The starting design was a 73-residue minibinder that rested its second and third helices against the purine-binding chemotaxis protein CheW from a Gammaproteobacteria bacterium. All structures and binding outcomes described here were computed, not measured.

Target sequence: MGREWVGVALRMAGDLYLVAREETREVLGVPASTTRVPGARSWIKGLANVRGQLLPIIDLRHFLGSGVTPVTRNTRVVVVNHREIPAGLLVDEVLGFRRFAESEFSGDAPPTVARCERYLAGAFRRGEEQWPVLSLRQVLESPAFTEAAA

Starting design: SSEEIAKQVIEYYTELFEYIKNSKNLSKEQKKEYYSKFLEAFIKYLGRFGGNPEFKKLFQEAFEELEELEKEQ

Predicted starting complex, target first:
């Protein structure tokens, strides 16, 4: 078969999203403590010290305008694999890997995906099912993220 | 250049860090307040200099100082 695409499936506000495997470094549980940053945007939950590295904890769905992520036993932090910007993204759930043929990819975003269309790289389609692909690079490098983080 | 700007920002905060750390005139609460401003600066510059090793080291040190001060109470 042709080239295979692998992504991490995550849940935000009830919906599933895919993130390219190479954009994730690891998945962690919610840190036991974080240090709040006065004056930072509300979607910056704070800073955690993860094995000697400062990691900003970002509520991804809050950043996207889809409410505040509750902390439950399913809540996880996705550590982004980005050369320039350290970030851990708080998400409702991480559901593991999903695999698709690259031929199943479309650059068109699903019209029903709320409030994050500008960060979608596209979607994988299989029959009537659509699996939106969120670009973490586009999130972290966007003016909304970089200029509003302070 | 972007490297020159990063160097200037890092030098400024390095000097401020040394002042705060070595000050005998600042109370514990004042030091906590100043170190909290370092966290604000870290977020402010994250998208521009977050990958710079000197930037990361300086702000990690400030964060650890704040953590130590908070543990004493």
């Amino acid at each position: 078969m042709g080239r295979e695409w692998v992504g991490v499936a995550l849940r935000m506000a009830g919906d599933l999203y895919l993130v390219a495997r190479e954009e994730t470094r690891e998945v962690l549980g919610v840190p036991a403590s974080t240090t709040r940053v006065p004056g930072a945007r509300s979607w910056i939950k704070g800073l955690a010290n993860v094995r000697g590295q400062l990691l900003p904890i970002i509520d991804l769905r809050h950043f996207l305008g889809s409410g505040v992520t509750p902390v439950t036993r399913n809540t996880r932090v996705v550590v982004v694999n980005h050369r320039e910007i350290p970030a851990g993204l708080l998400v409702d759930e991480v559901l593991g890997f999903r695999r698709f043929a690259e031929s199943e990819f479309s650059g068109d975003a699903p019209p029903t995906v709320a409030r994050c269309e500008r960060y979608l790289a596209g979607a994988f389609r299989r029959g009537e099912e659509q699996w939106p692909v969120l670009s973490l690079r586009q999130v972290l490098e966007s003016p909304a993220f970089t200029e509003a983080a302070a | 250049s972007s490297e020159e700007i990063a160097k200037q920002v890092i030098e400024y905060y390095t000097e401020l860090f040394e002042y705060i750390k070595n000050s005998k005139n600042l109370s514990k609460e004042q030091k906590k307040e100043y170190y909290s401003k370092f966290l604000e600066a870290f977020i402010k510059y994250l998208g521009r200099f977050g990958g710079n090793p000197e930037f990361k080291k300086l702000f990690q040190e400030a964060f650890e100082e704040l953590e130590e001060l908070e543990k004493e109470q």

From helix 2, the binder's L39, F42, I43 and L46 covered a largely hydrophobic target surface that included V37, I44, L47, L54, P56 and I85, while binder E40 and K44 made flanking contacts. In the following loop, binder G51 formed a backbone-to-backbone hydrogen bond with target E84. On helix 3, binder Q60 hydrogen-bonded to the backbone of target L54, and binder F63 lay against target T35, L47, N49 and L54. Each candidate carried one binder mutation and was compared with the reference, the best design up to that point.

With F63E in place, predicted binding was far weaker than for the reference. The phenylalanine had covered target L47 and L54, and the glutamate candidate could not be placed reliably on the target. Exchanging a broad nonpolar ring for a charge beside two leucines was the likely cause.

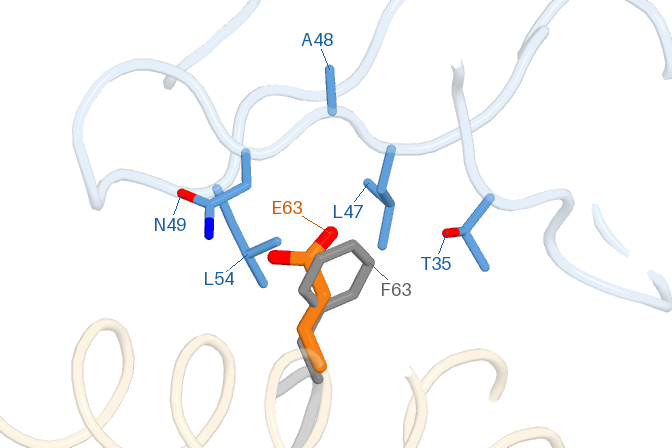
F63E laid onto the earlier design's pose, with the old side chain in gray, the new one in orange and target T35, L47, A48, N49 and L54 in blue. Each close-up shows one of several predicted models, with close polar atoms joined by dashes; the text counts only contacts that most of the models share.

F42M was annotated as strongly reducing predicted affinity. Binder F42 had sat against target L47, L54 and P56, and with methionine no dependable binding arrangement emerged. Since methionine is also hydrophobic, the result suggested that a flexible chain could not stand in for the flat, rigid ring.

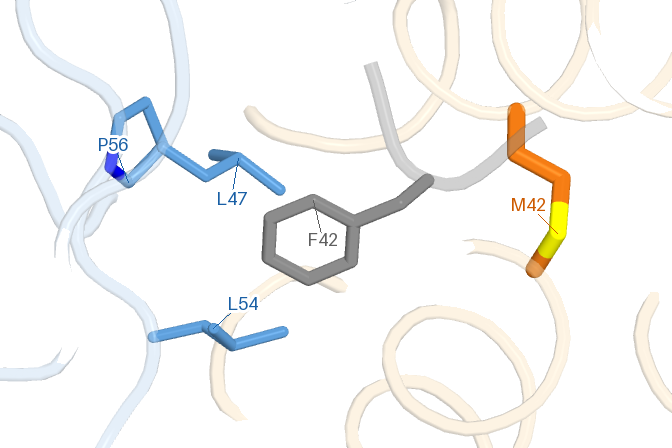
F42M beside target L47, L54 and P56.

Modelled binding under L39W was severely impaired. The leucine had touched target T35, V37 and L47, whereas the tryptophan left the binder's position uncertain. The much larger indole may have been difficult to accommodate between helix 2 and the target.

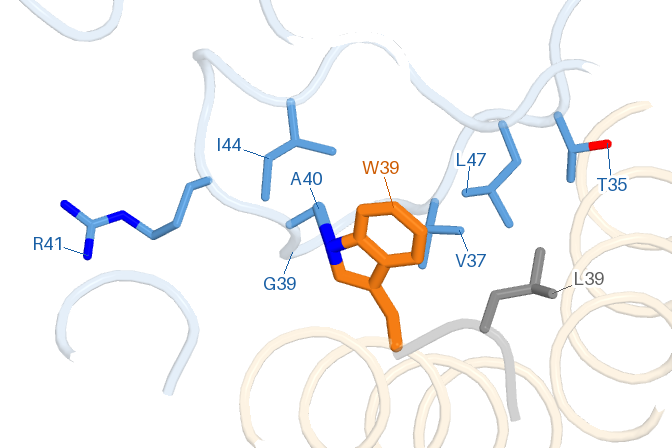
L39W among target residues including T35, V37, I44 and L47.

Predicted affinity following L39Q turned out lower. The leucine's three contacts gave way to a complex with no well-defined geometry. Glutamine is longer and ends in a polar amide, which may have been poorly suited to the neighbourhood of target V37 and L47.

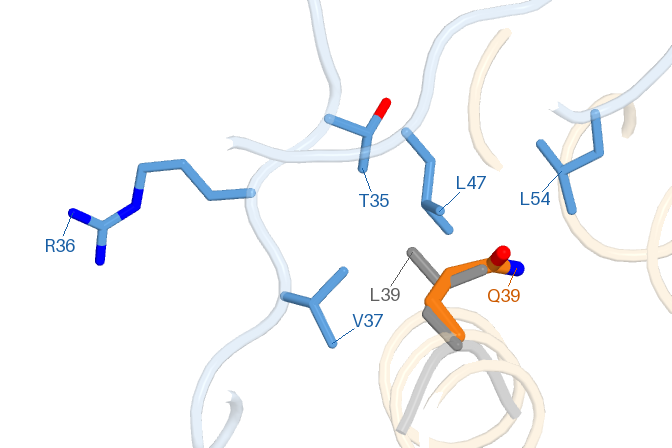
L39Q with target T35, R36, V37, L47 and L54.

The computed assessment of L39N placed it about level with the reference, and leucine was retained. Asparagine kept the contact with target L47 but not those with T35 and V37. It is polar yet close to leucine in length and branching, so shape appeared to matter more here than hydrophobicity.

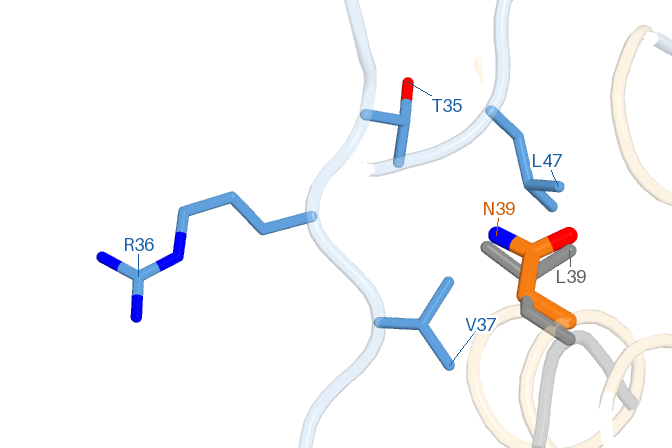
L39N near target T35, R36, V37 and L47.

I43T seemed, in the prediction, to hurt binding badly. The isoleucine on helix 2 had bridged target V37, I44 and A149, and the threonine candidate found no convincing placement. Threonine preserves the β-branch but is shorter and carries a hydroxyl, so it probably filled this nonpolar space poorly.

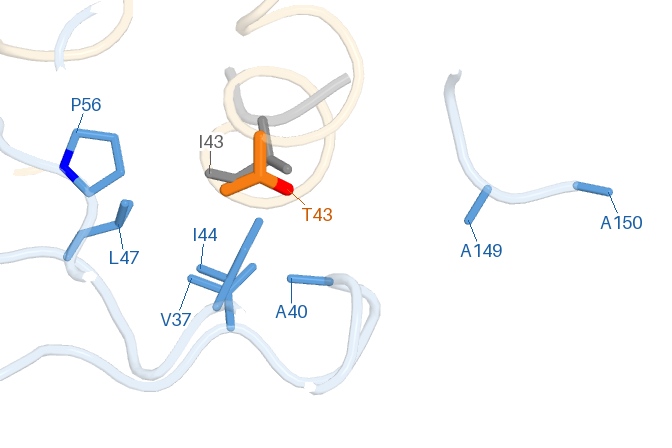
I43T among target residues including V37, A40, I44 and A149.

With F42L in place, binding was predicted to be far weaker than for the reference. No trustworthy model of the complex remained to show whether the contacts with target L47, L54 and P56 survived. Like methionine, leucine offered a smaller, non-aromatic surface, which again pointed to a need for the ring's size and shape.

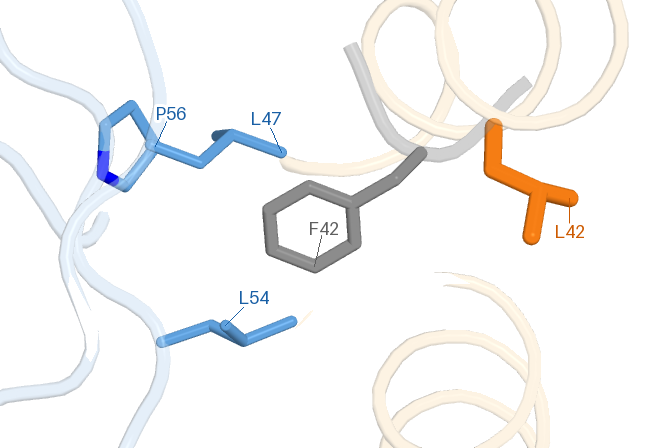
F42L beside target L47, L54 and P56.

L46F was classed as enhancing predicted affinity, and this candidate became the reference. The phenylalanine kept the leucine's contacts with target P56, I85 and P86 and reached further, to F145 and A148. Elsewhere, binder I43 gained a contact with target A40, and binder G50 a backbone hydrogen bond with target E84. The larger ring apparently occupied hydrophobic space that leucine had left open.

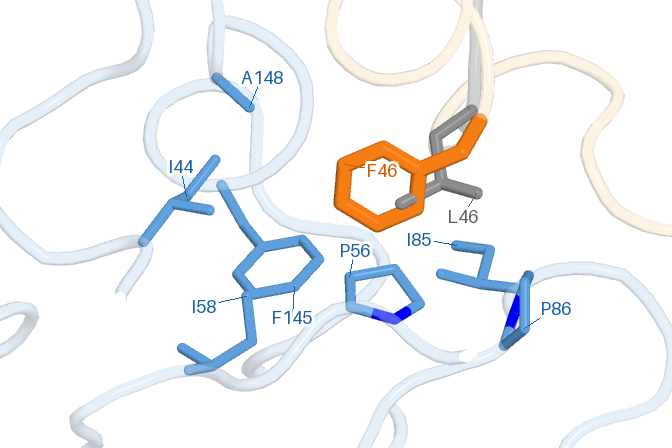
L46F with target residues including P56, I85, P86, F145 and A148.

Computed binding under G51K was impaired, so the glycine stayed. The lysine preserved the loop's backbone bond to target E84, added a hydrogen bond to the backbone of target H82, and leaned on E84 and P86. It also brought a positive charge close to target R25. That repulsion, or the loss of glycine's backbone freedom, may have outweighed the added contacts.

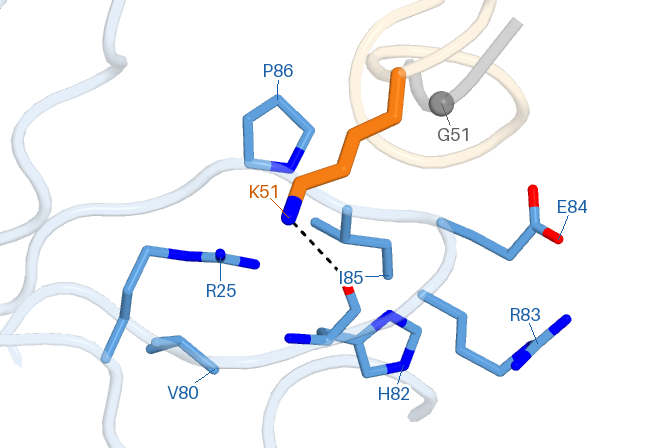
G51K near target residues including R25, H82, E84 and P86.

Predicted affinity following K56N turned out higher, and the mutation was carried forward alongside L46F. The lysine on helix 3 had made no persistent contact, whereas asparagine lay against target L54 and hydrogen-bonded to its backbone. A short amide plausibly suited this nearby strand better than a long, mobile chain. Binder Q60 and E64 also gained contacts with target N49, although several others lapsed, including that of binder F46 with target P86 and the bond from binder G50.

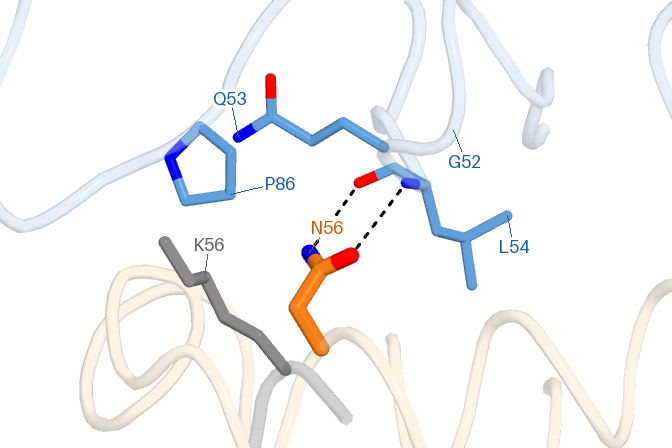
K56N with target G52, Q53, L54 and P86.

Evaluation of F42H put its predicted binding far below that of the reference. Histidine still met target L54 and P56 but no longer reached L47. The hydrogen bond from binder N56 to target L54 was also lost, with binder Q60 bonding to that backbone instead. A smaller, polar ring thus seemed an inadequate substitute, despite being aromatic.

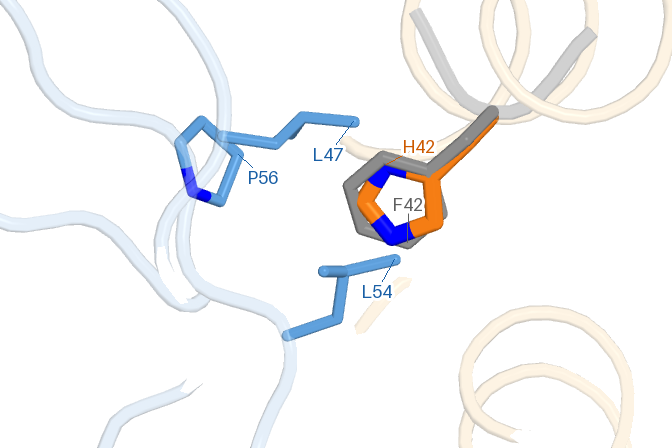
F42H beside target L47, L54 and P56.

Q60K appeared to help modelled binding and joined L46F and K56N in the reference. By this stage the glutamine had only rested against target N49. Lysine kept that contact and extended to target G52, hydrogen-bonding to its backbone, probably because its long chain could deliver an amine to a carbonyl oxygen. On helix 2, binder I43 exchanged target L47 for A40, and binder L39 lost target T35.

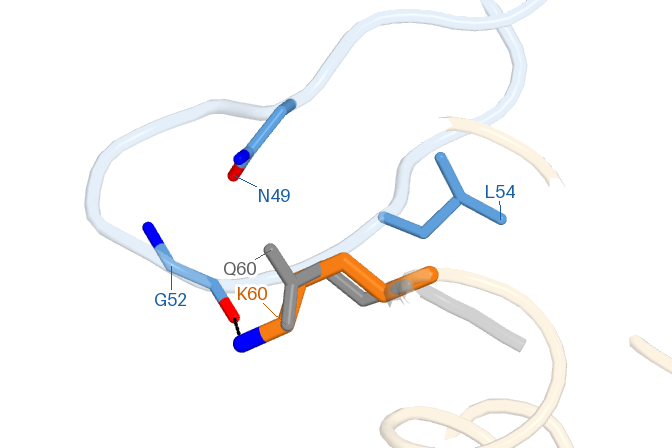
Q60K near target N49, G52 and L54.

With K60E in place, expected binding was weaker than for the reference. Glutamate touched and hydrogen-bonded to target N49 but gave up both interactions with target G52, and a new bond from binder E67 to target T35 did not compensate. A carboxylate cannot donate a hydrogen bond to a backbone carbonyl, which may explain the preference for lysine.

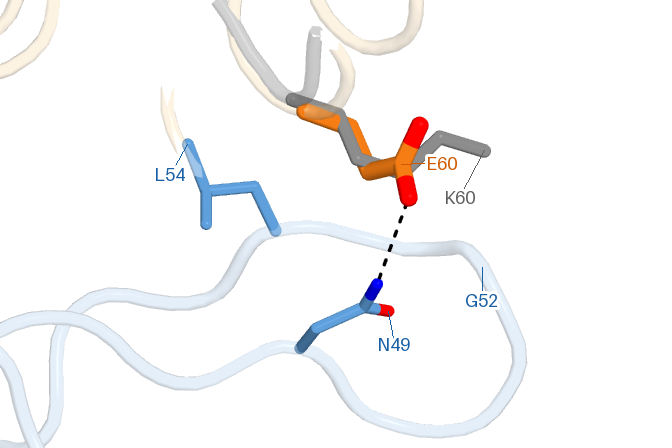
K60E near target N49, G52 and L54.

N56S was annotated as sharply reducing predicted affinity. Serine made no lasting contact where asparagine had both touched and bonded to target L54, and binder K60 lost its contact with target N49. Serine was presumably too short to reach the strand. Taken with the original lysine, this suggested that the position needed a polar group at a particular distance.

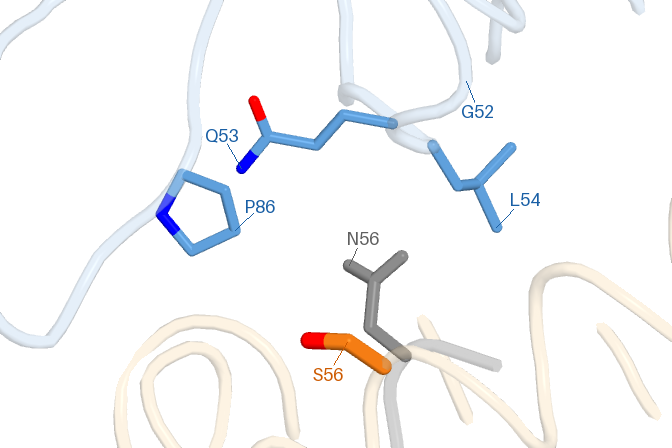
N56S with target G52, Q53, L54 and P86.

Binding under F63H was predicted to be impaired. In the reference, the phenylalanine spanned target T35, L47, A48, N49 and L54. Histidine retained only T35 and L54, adding a hydrogen bond to the former, and binder K60 lost its bond to target G52. The new polar interaction seemingly did not repay the reduced nonpolar coverage.

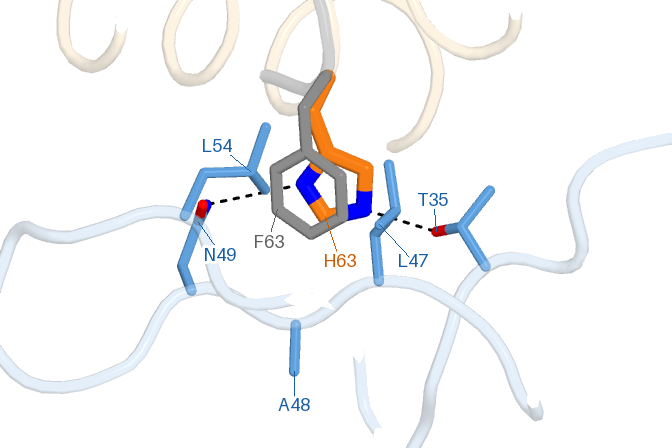
F63H with target T35, L47, A48, N49 and L54.

Computed affinity following G51K, now made on the reference containing N56 and K60, turned out essentially unchanged, and the mutation was not kept. Lysine traded the backbone bond with target E84 for a bond to the backbone of target H82 and contacts with E84, I85 and P86. The close approach to target R25 was absent this time, which may account for the milder outcome.

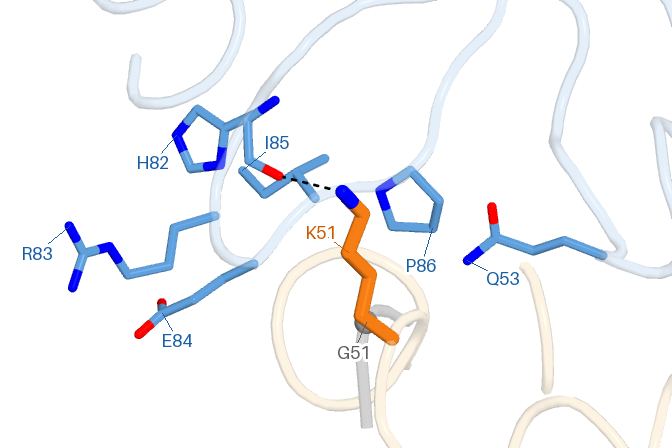
G51K near target residues including H82, E84, I85 and P86.

The prediction for F42A placed it far below the reference. Alanine removed the ring that had covered target L47, L54 and P56, and the binder no longer adopted a credible bound position. A methyl group probably left most of that patch unfilled.

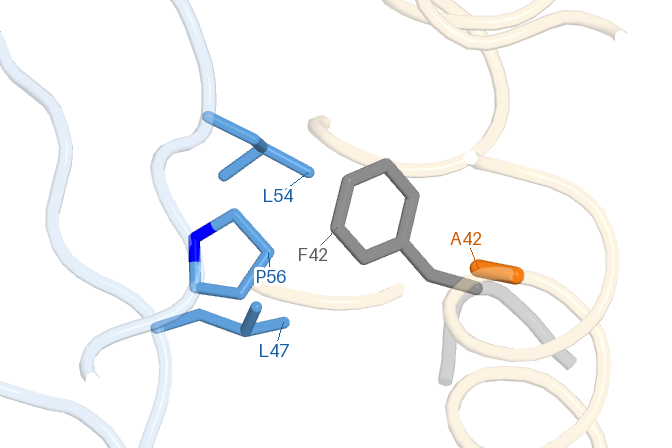
F42A beside target L47, L54 and P56.

The best design overall combined L46F, K56N and Q60K. Its predicted binding was far better than that of the starting design, and its interface was modelled with confidence.

Final design: SSEEIAKQVIEYYTELFEYIKNSKNLSKEQKKEYYSKFLEAFIKYFGRFGGNPEFNKLFKEAFEELEELEKEQ

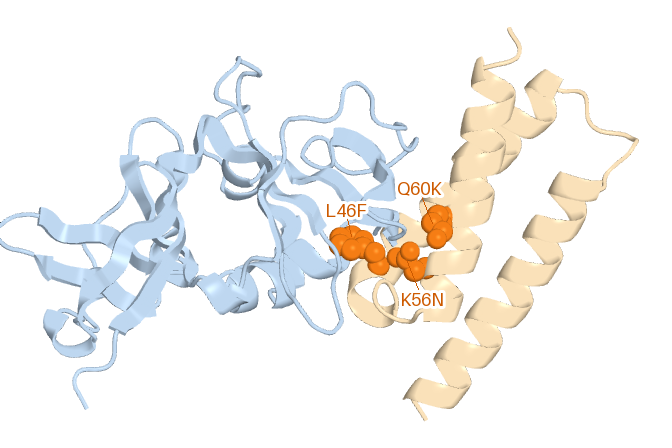
The final complex, with the target in pale blue, the binder in pale orange and the side chains introduced by L46F, K56N and Q60K as orange spheres.

Taken together, the predictions favoured a binder that covered CheW's hydrophobic surface with phenyl rings. Binder F42, over target L47, L54 and P56, tolerated none of methionine, leucine, histidine or alanine. Binder F63 was preferred to histidine and glutamate, while F46 improved on leucine, apparently by reaching target F145 and A148. Binder position 43 favoured nonpolar isoleucine over threonine, and position 39 accepted leucine or the similarly shaped asparagine, but not glutamine or tryptophan.

Around this core, the predictions favoured polar side chains able to reach the target's backbone: asparagine at binder position 56 for target L54, and lysine at position 60 for target G52. Glycine sufficed at binder position 51, where lysine brought no benefit. The changes they disfavoured were shrinking the core phenylalanines or making them polar, shortening the side chain at position 56, placing an acid at position 60 and, more tentatively, bringing a positive charge near target R25.